# Fitting a minibinder to a bacterial acetyltransferase

An arginine projects from a helix of the target, a bacterial RimJ/RimL family N-acetyltransferase. With a positive tip on a long hydrocarbon stem, it offers a binder two kinds of chemistry in one side chain. Here we follow variants of a 71-residue minibinder, three helices and a short tail, modelled against this arginine and the surface around it.

Target sequence: MSSYLETHRLRLRQWQVTDLSGLRALCTDAKVMEFFPAPLQEREILAFYQRHQAAIGERGFGFWAVERKDCGEFIGFVGLNAPRFDAHFVPCLEIGWRLLPDAWGQGFATEAANACLQFGFDRLGADEIVSFTARVNKRSQAVMQRIGMQTSDADDFEHPLVAVGDRLRPHVLYRKRAPAL

Starting binder: GYKYNWDDPEELARDFERDVVRLLDLAEENEGSERGDAIVRELDALLKSPDGRYLYEYFQRVFGDRLFYEF

Modelled complex:
């Protein structure tokens, strides 16, 4: 049985083949990809789909496909991942999101991300969840702030998978600890 | 079905990608029709095939997290 999360307006669910068209749009849209080094090529899109479909089926979590409950439309992904690149905060549990532009400005990322945080703390027993983005990506940082994450300059890093000298290489790290008890 | 050369993973990846892209393009062109539904089922079968599983394992070995630049 595939795991999934529900919010007031959204279902975070297992990937299905009909999501590929929306994922292709998400990974090649100029506005969406503004803060990523390059649009994904088709094999990279396929690899992303397969990776997270497998993660959700095998581990019960990953970057979930997100659909609106009112119309059934795919709007992007939100979820949890364990990044494997070298950084001062790895190993960790990260939260991430990427939504189609038509879904922006409606509180969807915040709504879905809050559900993922609760899942990570309650179901996975995580002590802390992190999120990171390019310093210049103010839109994603605003979501991190709205879901109660905090940042410190001491945690700033350069993303090892972004080319040296690229304006996107400087990154900020946000953290949220599990509720005290 | 589809035939891929497992002895050459890059050829397999290229040929599999070509076939997936072709089916995805056709599914989009035929969205909302019985033909489109059949194409979606063919695409689903291809992705779930032994070839699709092999390619997934290959990507995990070669790319790891390099492809998943989130945010």
């Amino acid at each position: 049985m595939s795991s999934y999360l529900e919010t007031h307006r959204l279902r975070l669910r297992q990937w299905q083949v009909t999501d590929l068209s929306g994922l292709r749009a998400l990974c090649t849209d100029a506005k969406v990809m503004e803060f990523f080094p390059a649009p994904l090529q088709e094999r990279e899109i396929l690899a992303f789909y397969q990776r997270h479909q497998a993660a959700i089926g095998e581990r019960g979590f990953g970057f979930w496909a997100v659909e609106r409950k009112d119309c059934g439309e795919f709007i992007g992904f939100v979820g949890l991942n364990a990044p494997r690149f070298d950084a001062h905060f790895v190993p960790c549990l990260e939260i991430g999101w990427r939504l189609l532009p038509d879904a922006w400005g409606q509180g969807f990322a915040t709504e879905a991300a809050n559900a993922c945080l609760q899942f990570g703390f309650d179901r996975l027993g995580a002590d802390e969840i992190v999120s990171f983005t390019a310093r210049v990506n103010k839109r994603s940082q605003a979501v991190m702030q709205r879901i109660g994450m905090q940042t410190s300059d001491a945690d700033d890093f350069e993303h090892p998978l972004v080319a040296v000298g690229d304006r996107l290489r400087p990154h900020v790290l946000y953290r949220k600890r599990a509720p005290a008890l | 079905g589809y035939k891929y050369n497992w002895d050459d993973p890059e050829e397999l990846a290229r040929d599999f990608e070509r076939d997936v892209v072709r089916l995805l393009d056709l599914a989009e062109e035929n969205e909302g029709s019985e033909r489109g539904d059949a194409i979606v089922r063919e695409l689903d079968a291809l992705l779930k095939s032994p070839d699709g599983r092999y390619l997934y394992e290959y990507f995990q070995r070669v790319f790891g997290d390099r492809l998943f630049y989130e945010f």

All structures and binding outcomes here are computed, and none has been checked by experiment. Each design makes one mutation in the template, meaning the best binder so far, and is compared with it.

## 1. F59M

Phe59, in the binder's third helix, rests on the target's Ala47. Would the F59M variant be predicted to bind more weakly than the template, or more strongly?

Probably neither; they are roughly equal. Met59 lies against the target's Arg43 instead, and the binder's Val20 replaces Phe16 against target Leu46. These look like even trades, and the template stays.

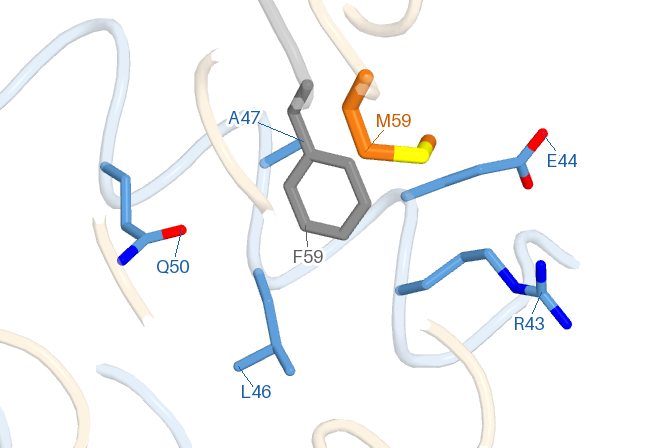
F59M, with the old side chain in gray, the new one in orange, and target residues including Arg43, Leu46 and Ala47 in blue. Dashes in these pictures mark polar contacts in a single prediction; the text follows the consensus of the predictions, so the two can differ.

## 2. D44Y

Asp44, in the binder's second helix, touches the target's Val17. Would D44Y make the binder better?

Probably not; predicted binding is far worse. The variant has no reliable placement on the target, so its contacts cannot be read. An aromatic ring may be a poor substitute for a short, charged side chain here. Asp44 stays.

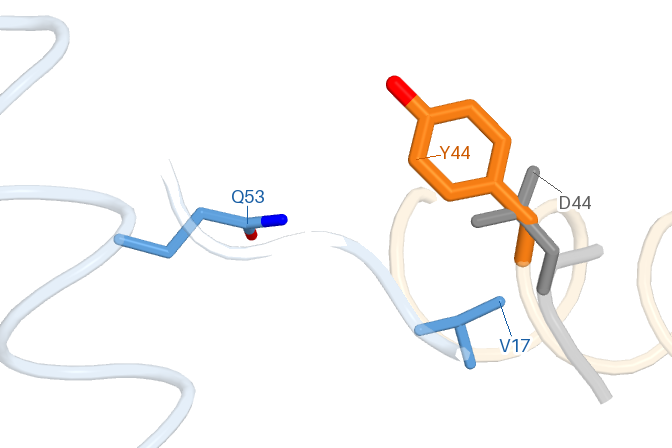
D44Y with the target's Val17 and Gln53.

## 3. L24Y

Leu24, in the binder's first helix, nestles against the target's Leu20, Ser21 and Arg24. How does L24Y alter the interaction?

The modelled interaction is diminished. Tyr24 reaches the same residues, but among other shifts, the binder's Glu28 loses its salt bridge to target Arg24. The larger ring may disturb that neighboring charge pair, and the template keeps leucine.

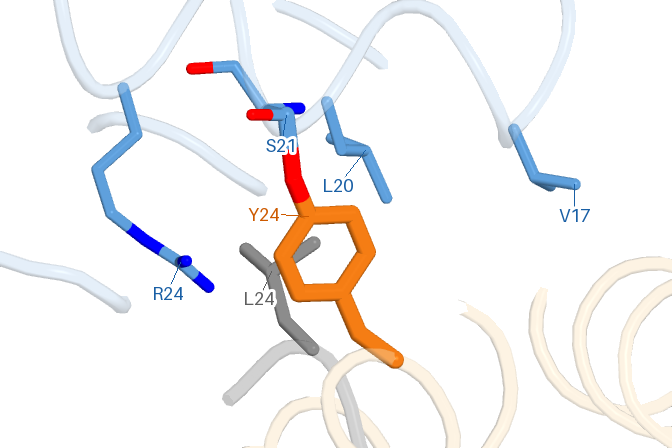
L24Y with the target's Val17, Leu20, Ser21 and Arg24.

## 4. Y69I

In the binder's tail, Tyr69 touches the target's Phe36, Pro37 and Val162, hydrogen bonds to His171 and makes a backbone hydrogen bond with Arg98. What is the predicted effect of Y69I on binding?

Negligible. Ile69 settles against the target's Pro37 and Leu161, while the binder's Asp65 gains a hydrogen bond to the backbone of target Phe85. The tail may simply have several comparable ways to sit. The template is unchanged.

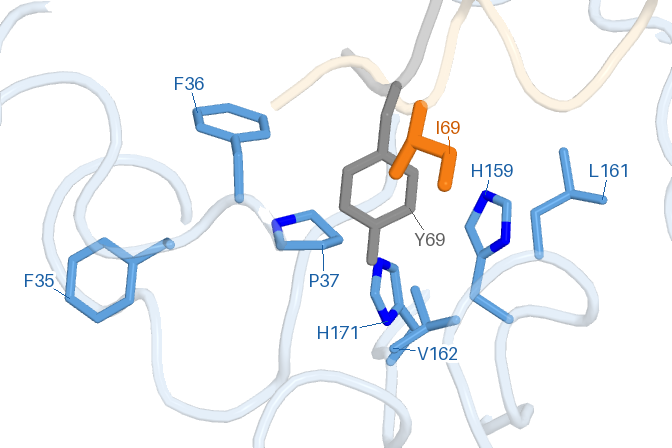
Y69I with target residues including Phe36, Pro37, Leu161 and His171.

## 5. E17K

Glu17, in the binder's first helix, lies against the target's Glu42 and Arg43, forming a salt bridge with the arginine and a hydrogen bond to its backbone. How does binding shift, if at all, with E17K?

It shifts sharply downward in the prediction, and no trustworthy bound arrangement emerges. Lysine would put a positive charge beside the target's Arg43, probably turning attraction into repulsion. Glu17 is retained.

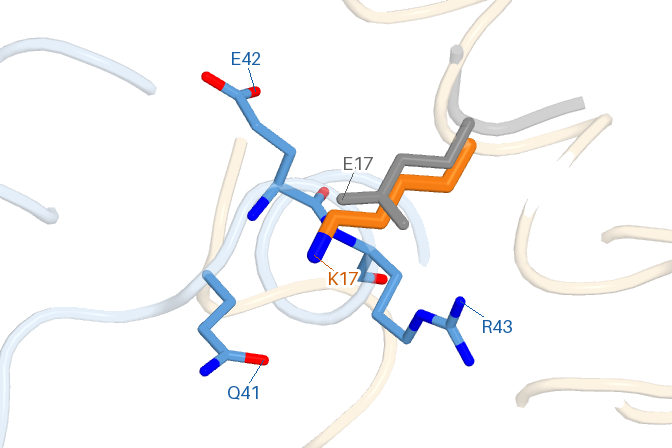
E17K laid onto the template's pose, with the target's Gln41, Glu42 and Arg43.

## 6. D44I

This design returns to the binder's Asp44, next to target Val17. Would the D44I variant be expected to bind more weakly than the template, or more strongly?

Much more weakly, most likely, and again the binder cannot be placed with confidence. Isoleucine seems a natural partner for valine, yet it fares poorly, as tyrosine does. Aspartate's small size or charge may matter, though its contact with Val17 does not explain why. It stays in the template.

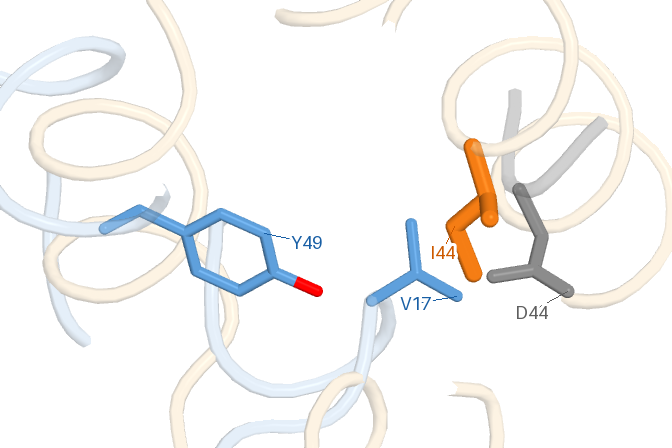
D44I laid onto the template's pose, with the target's Val17 and Tyr49.

## 7. F68Y

Phe68, in the binder's tail, only grazes the target's Glu44. Would F68Y make the binder better?

Probably not; predicted binding looks unchanged. Tyr68 hydrogen bonds to the target's Arg51 and Arg84 and also meets Asn81, Pro83 and Phe85, while the binder's Phe71 leaves target Phe132. That loss, or the cost of taking polar groups out of water, may offset the gains. The mutation is not kept.

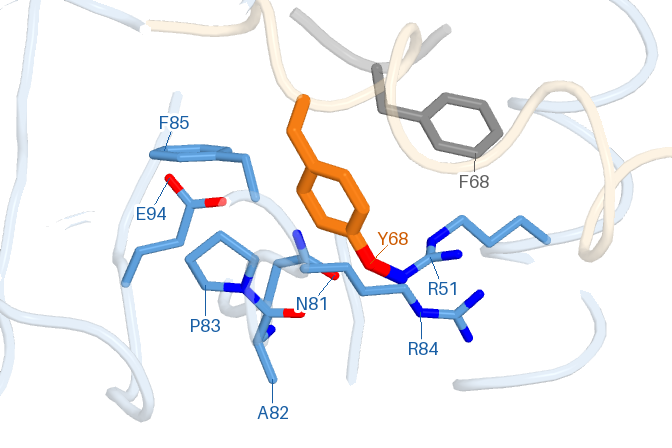
F68Y with target residues including Arg51, Asn81, Arg84 and Phe85.

## 8. L55F

Leu55, in the binder's third helix, scarcely reaches the target's Leu46. What does L55F do to the interaction?

The computed interaction is enhanced. Phe55 presses against the target's Arg43 and Leu46, suggesting that the ring fills space leucine leaves open. Elsewhere, the binder's Val20 takes over from Phe16 at target Leu46, and its Gln60 meets target Arg51. This design becomes the template.

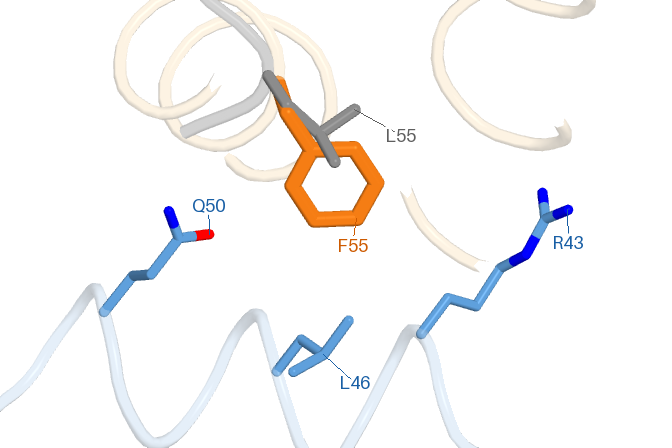
L55F with the target's Arg43, Leu46 and Gln50.

## 9. R14M

Arg14, in the binder's first helix, makes only glancing contact with the target's Arg43. What change in binding is predicted for R14M?

None. Met14 is just as peripheral, and the binder's Gln60 slips away from target Arg51. The arginines are perhaps too loosely associated for removing a like charge to matter. Arg14 remains.

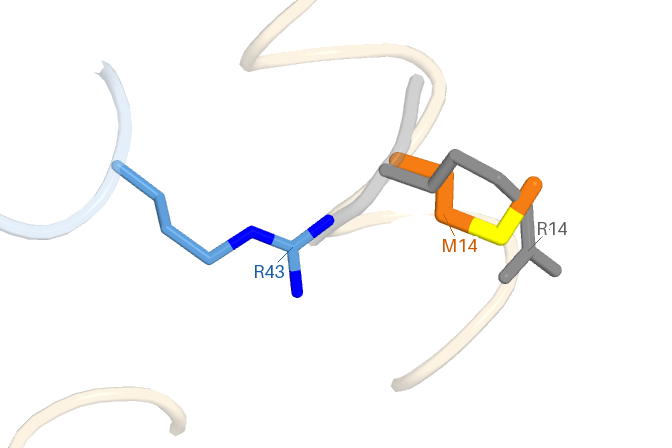
R14M with the target's Arg43.

## 10. F59M with Phe55 present

In the current template, the binder's Phe59 touches the target's Arg43, Glu44 and Ala47. Does binding shift with F59M, and if so, which way?

It is predicted to shift upward. Met59 sits against the target's Arg43 and Ala47. The same mutation is neutral in design 1, and the only sequence difference is Phe55, one helical turn away. A flexible methionine may fit beside that ring more easily than another ring does. F59M joins the template.

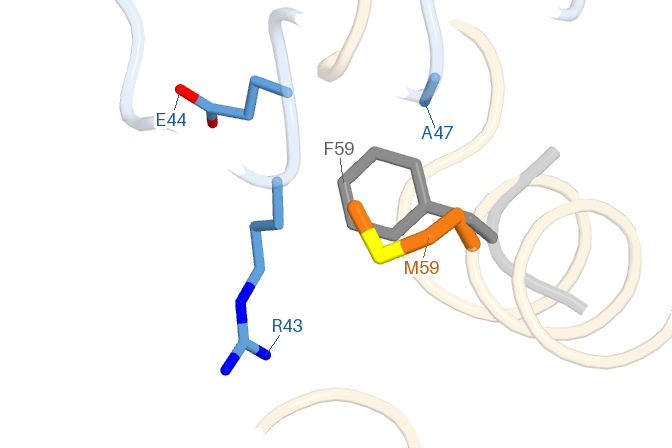
F59M with the target's Arg43, Glu44 and Ala47.

## 11. Y69F

The binder's Tyr69 now rests on the target's Pro37 and His159 and hydrogen bonds to His171. Would Y69F, which removes its hydroxyl, weaken or strengthen predicted binding?

Probably neither, even though Phe69 holds no consistent contact with the target. Together with Y69I, this suggests that the tyrosine's contacts contribute little overall. The template stays as it is.

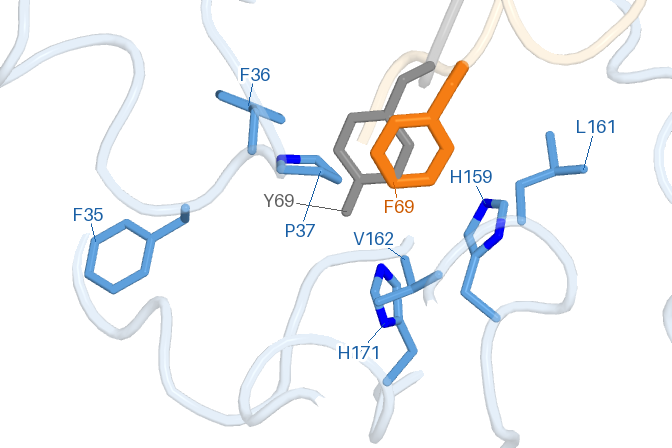
Y69F with target residues including Pro37, His159 and His171.

## 12. V20A

Val20, in the binder's first helix, leans on the target's Leu46. Would V20A make the binder better?

Probably, yes, going by the prediction. Ala20 still touches Leu46, while the binder's Leu43 gains contact with target Leu20 and its Leu47 with target Tyr49. The smaller side chain may let the second helix settle closer, and alanine also suits a helix better than valine does. V20A is carried forward.

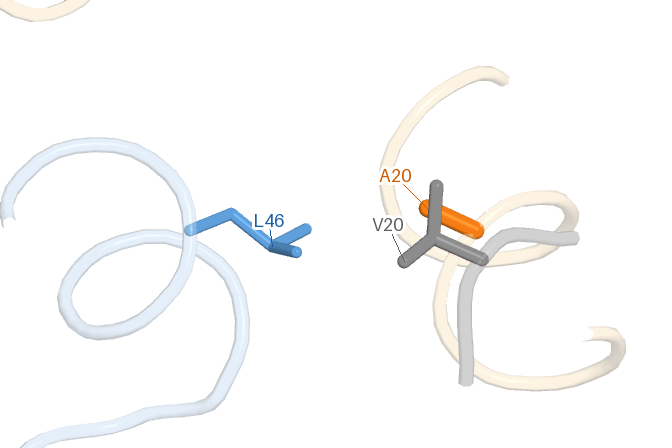
V20A with the target's Leu46.

## 13. M59R

The binder's Met59 now lies across the target's Arg43, Glu44 and Ala47. How does M59R alter the interaction?

The predicted interaction is greatly diminished. Arg59 still touches the target's Arg43 but brings a like charge close to it, and the binder's Glu10 and Glu17 lose their salt bridges to that residue. Repulsion probably disrupts the local charge network, a problem that uncharged phenylalanine and methionine avoid. Met59 stays.

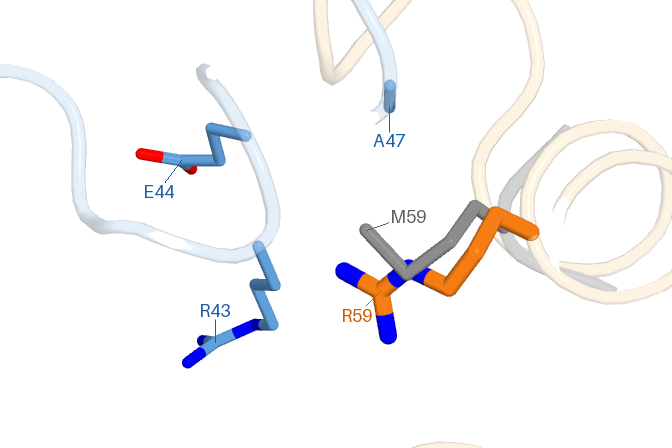
M59R with the target's Arg43, Glu44 and Ala47.

## 14. Y56E

Tyr56, in the binder's third helix, covers the target's Ala47, Gln50 and Arg51. What verdict describes predicted binding after Y56E?

Unchanged. Glu56 keeps only the contact with Gln50, and the binder's Leu43 parts from target Leu20. A negative charge near the target's Arg51 might compensate, but no salt bridge appears, so the contacts leave this result unexplained. The template keeps Tyr56.

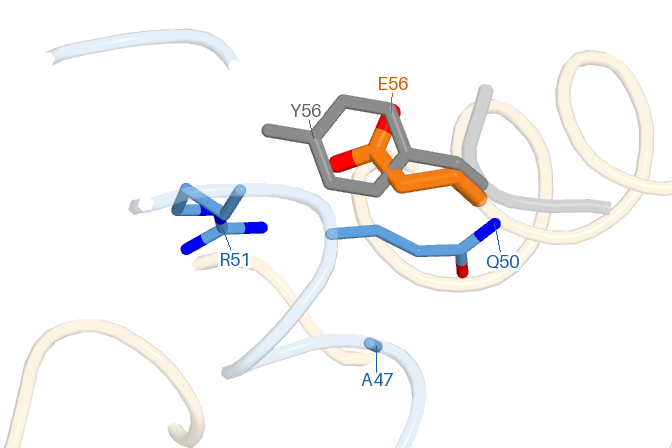
Y56E with the target's Ala47, Gln50 and Arg51.

## 15. F55M

The binder's Phe55 sits against the target's Arg43 and Leu46. Which way, if any, does binding move with F55M?

It moves downward in the model. Met55 merely brushes the target's Leu46 and Gln50. Both methionine and leucine trail phenylalanine here, which suggests that the broad ring supplies something hydrophobicity alone does not. Phe55 is retained.

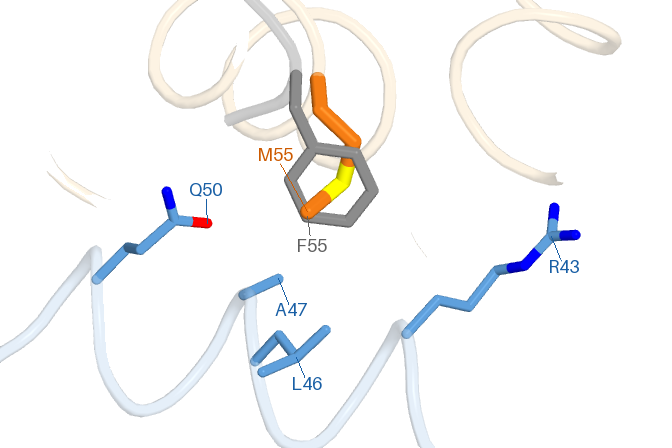
F55M with the target's Arg43, Leu46, Ala47 and Gln50.

## 16. D65N

Asp65, late in the binder's third helix, touches the target's Arg84. Would the D65N variant be predicted to bind more weakly than the template, or more strongly?

Probably neither; they come out about level. Asn65 only skims the target's Arg84 and Leu161. The aspartate forms no salt bridge in the template, which may be why its charge is dispensable. The mutation is not adopted.

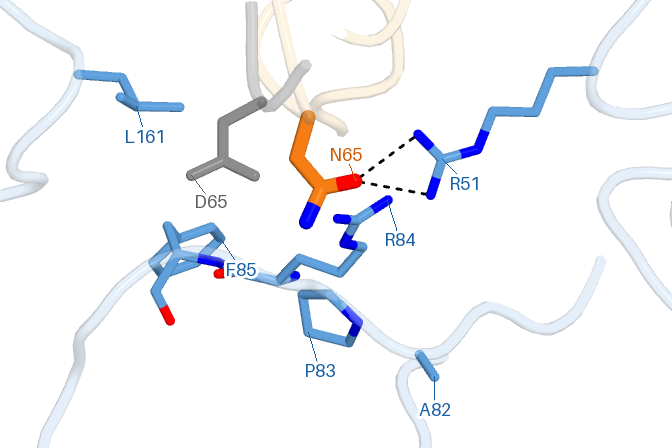
D65N with target residues including Arg84, Phe85 and Leu161.

## What this target wants from a binder

The best of the series is design 12, which combines V20A, L55F and F59M. Its interface is modelled with confidence, and its predicted binding is far better than that of the starting binder.

Final binder: GYKYNWDDPEELARDFERDAVRLLDLAEENEGSERGDAIVRELDALLKSPDGRYFYEYMQRVFGDRLFYEF

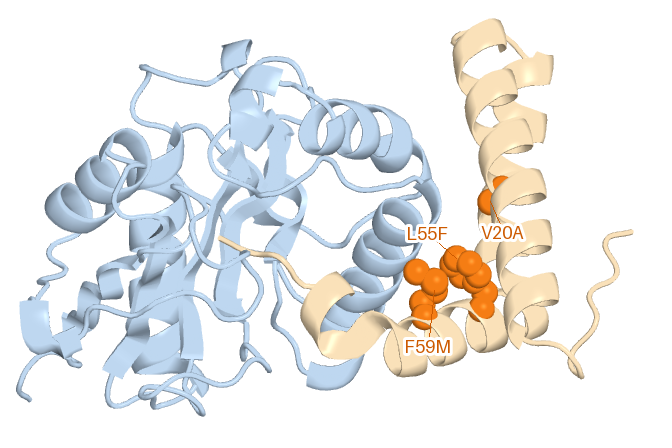
The final complex, with the target in pale blue, the binder in pale orange, and the side chains changed by V20A, L55F and F59M as orange spheres.

The predictions favor a binder that serves both sides of the target's Arg43, pairing its charge with Glu10 and Glu17 and packing nonpolar side chains against it. Binder position 55 does best with an aromatic ring that also reaches target Leu46. With that ring in place, flexible methionine is preferred at 59, and a small alanine then does better than valine at 20. A mutation's value can thus depend on its neighbors.

Along the target's stretch from Val17 to Arg24, the predictions favor keeping the binder's Leu24 and Asp44, with Asp25 and Glu28 placed to form salt bridges to that arginine. Binder positions 14, 56, 65, 68 and 69 tolerate the substitutions tried, even when contacts appear or vanish.

The changes to avoid, on these predictions, are a positive charge at binder position 17 or 59, a larger hydrophobic side chain at 44, a bulky tyrosine at 24, and loss of the ring at 55.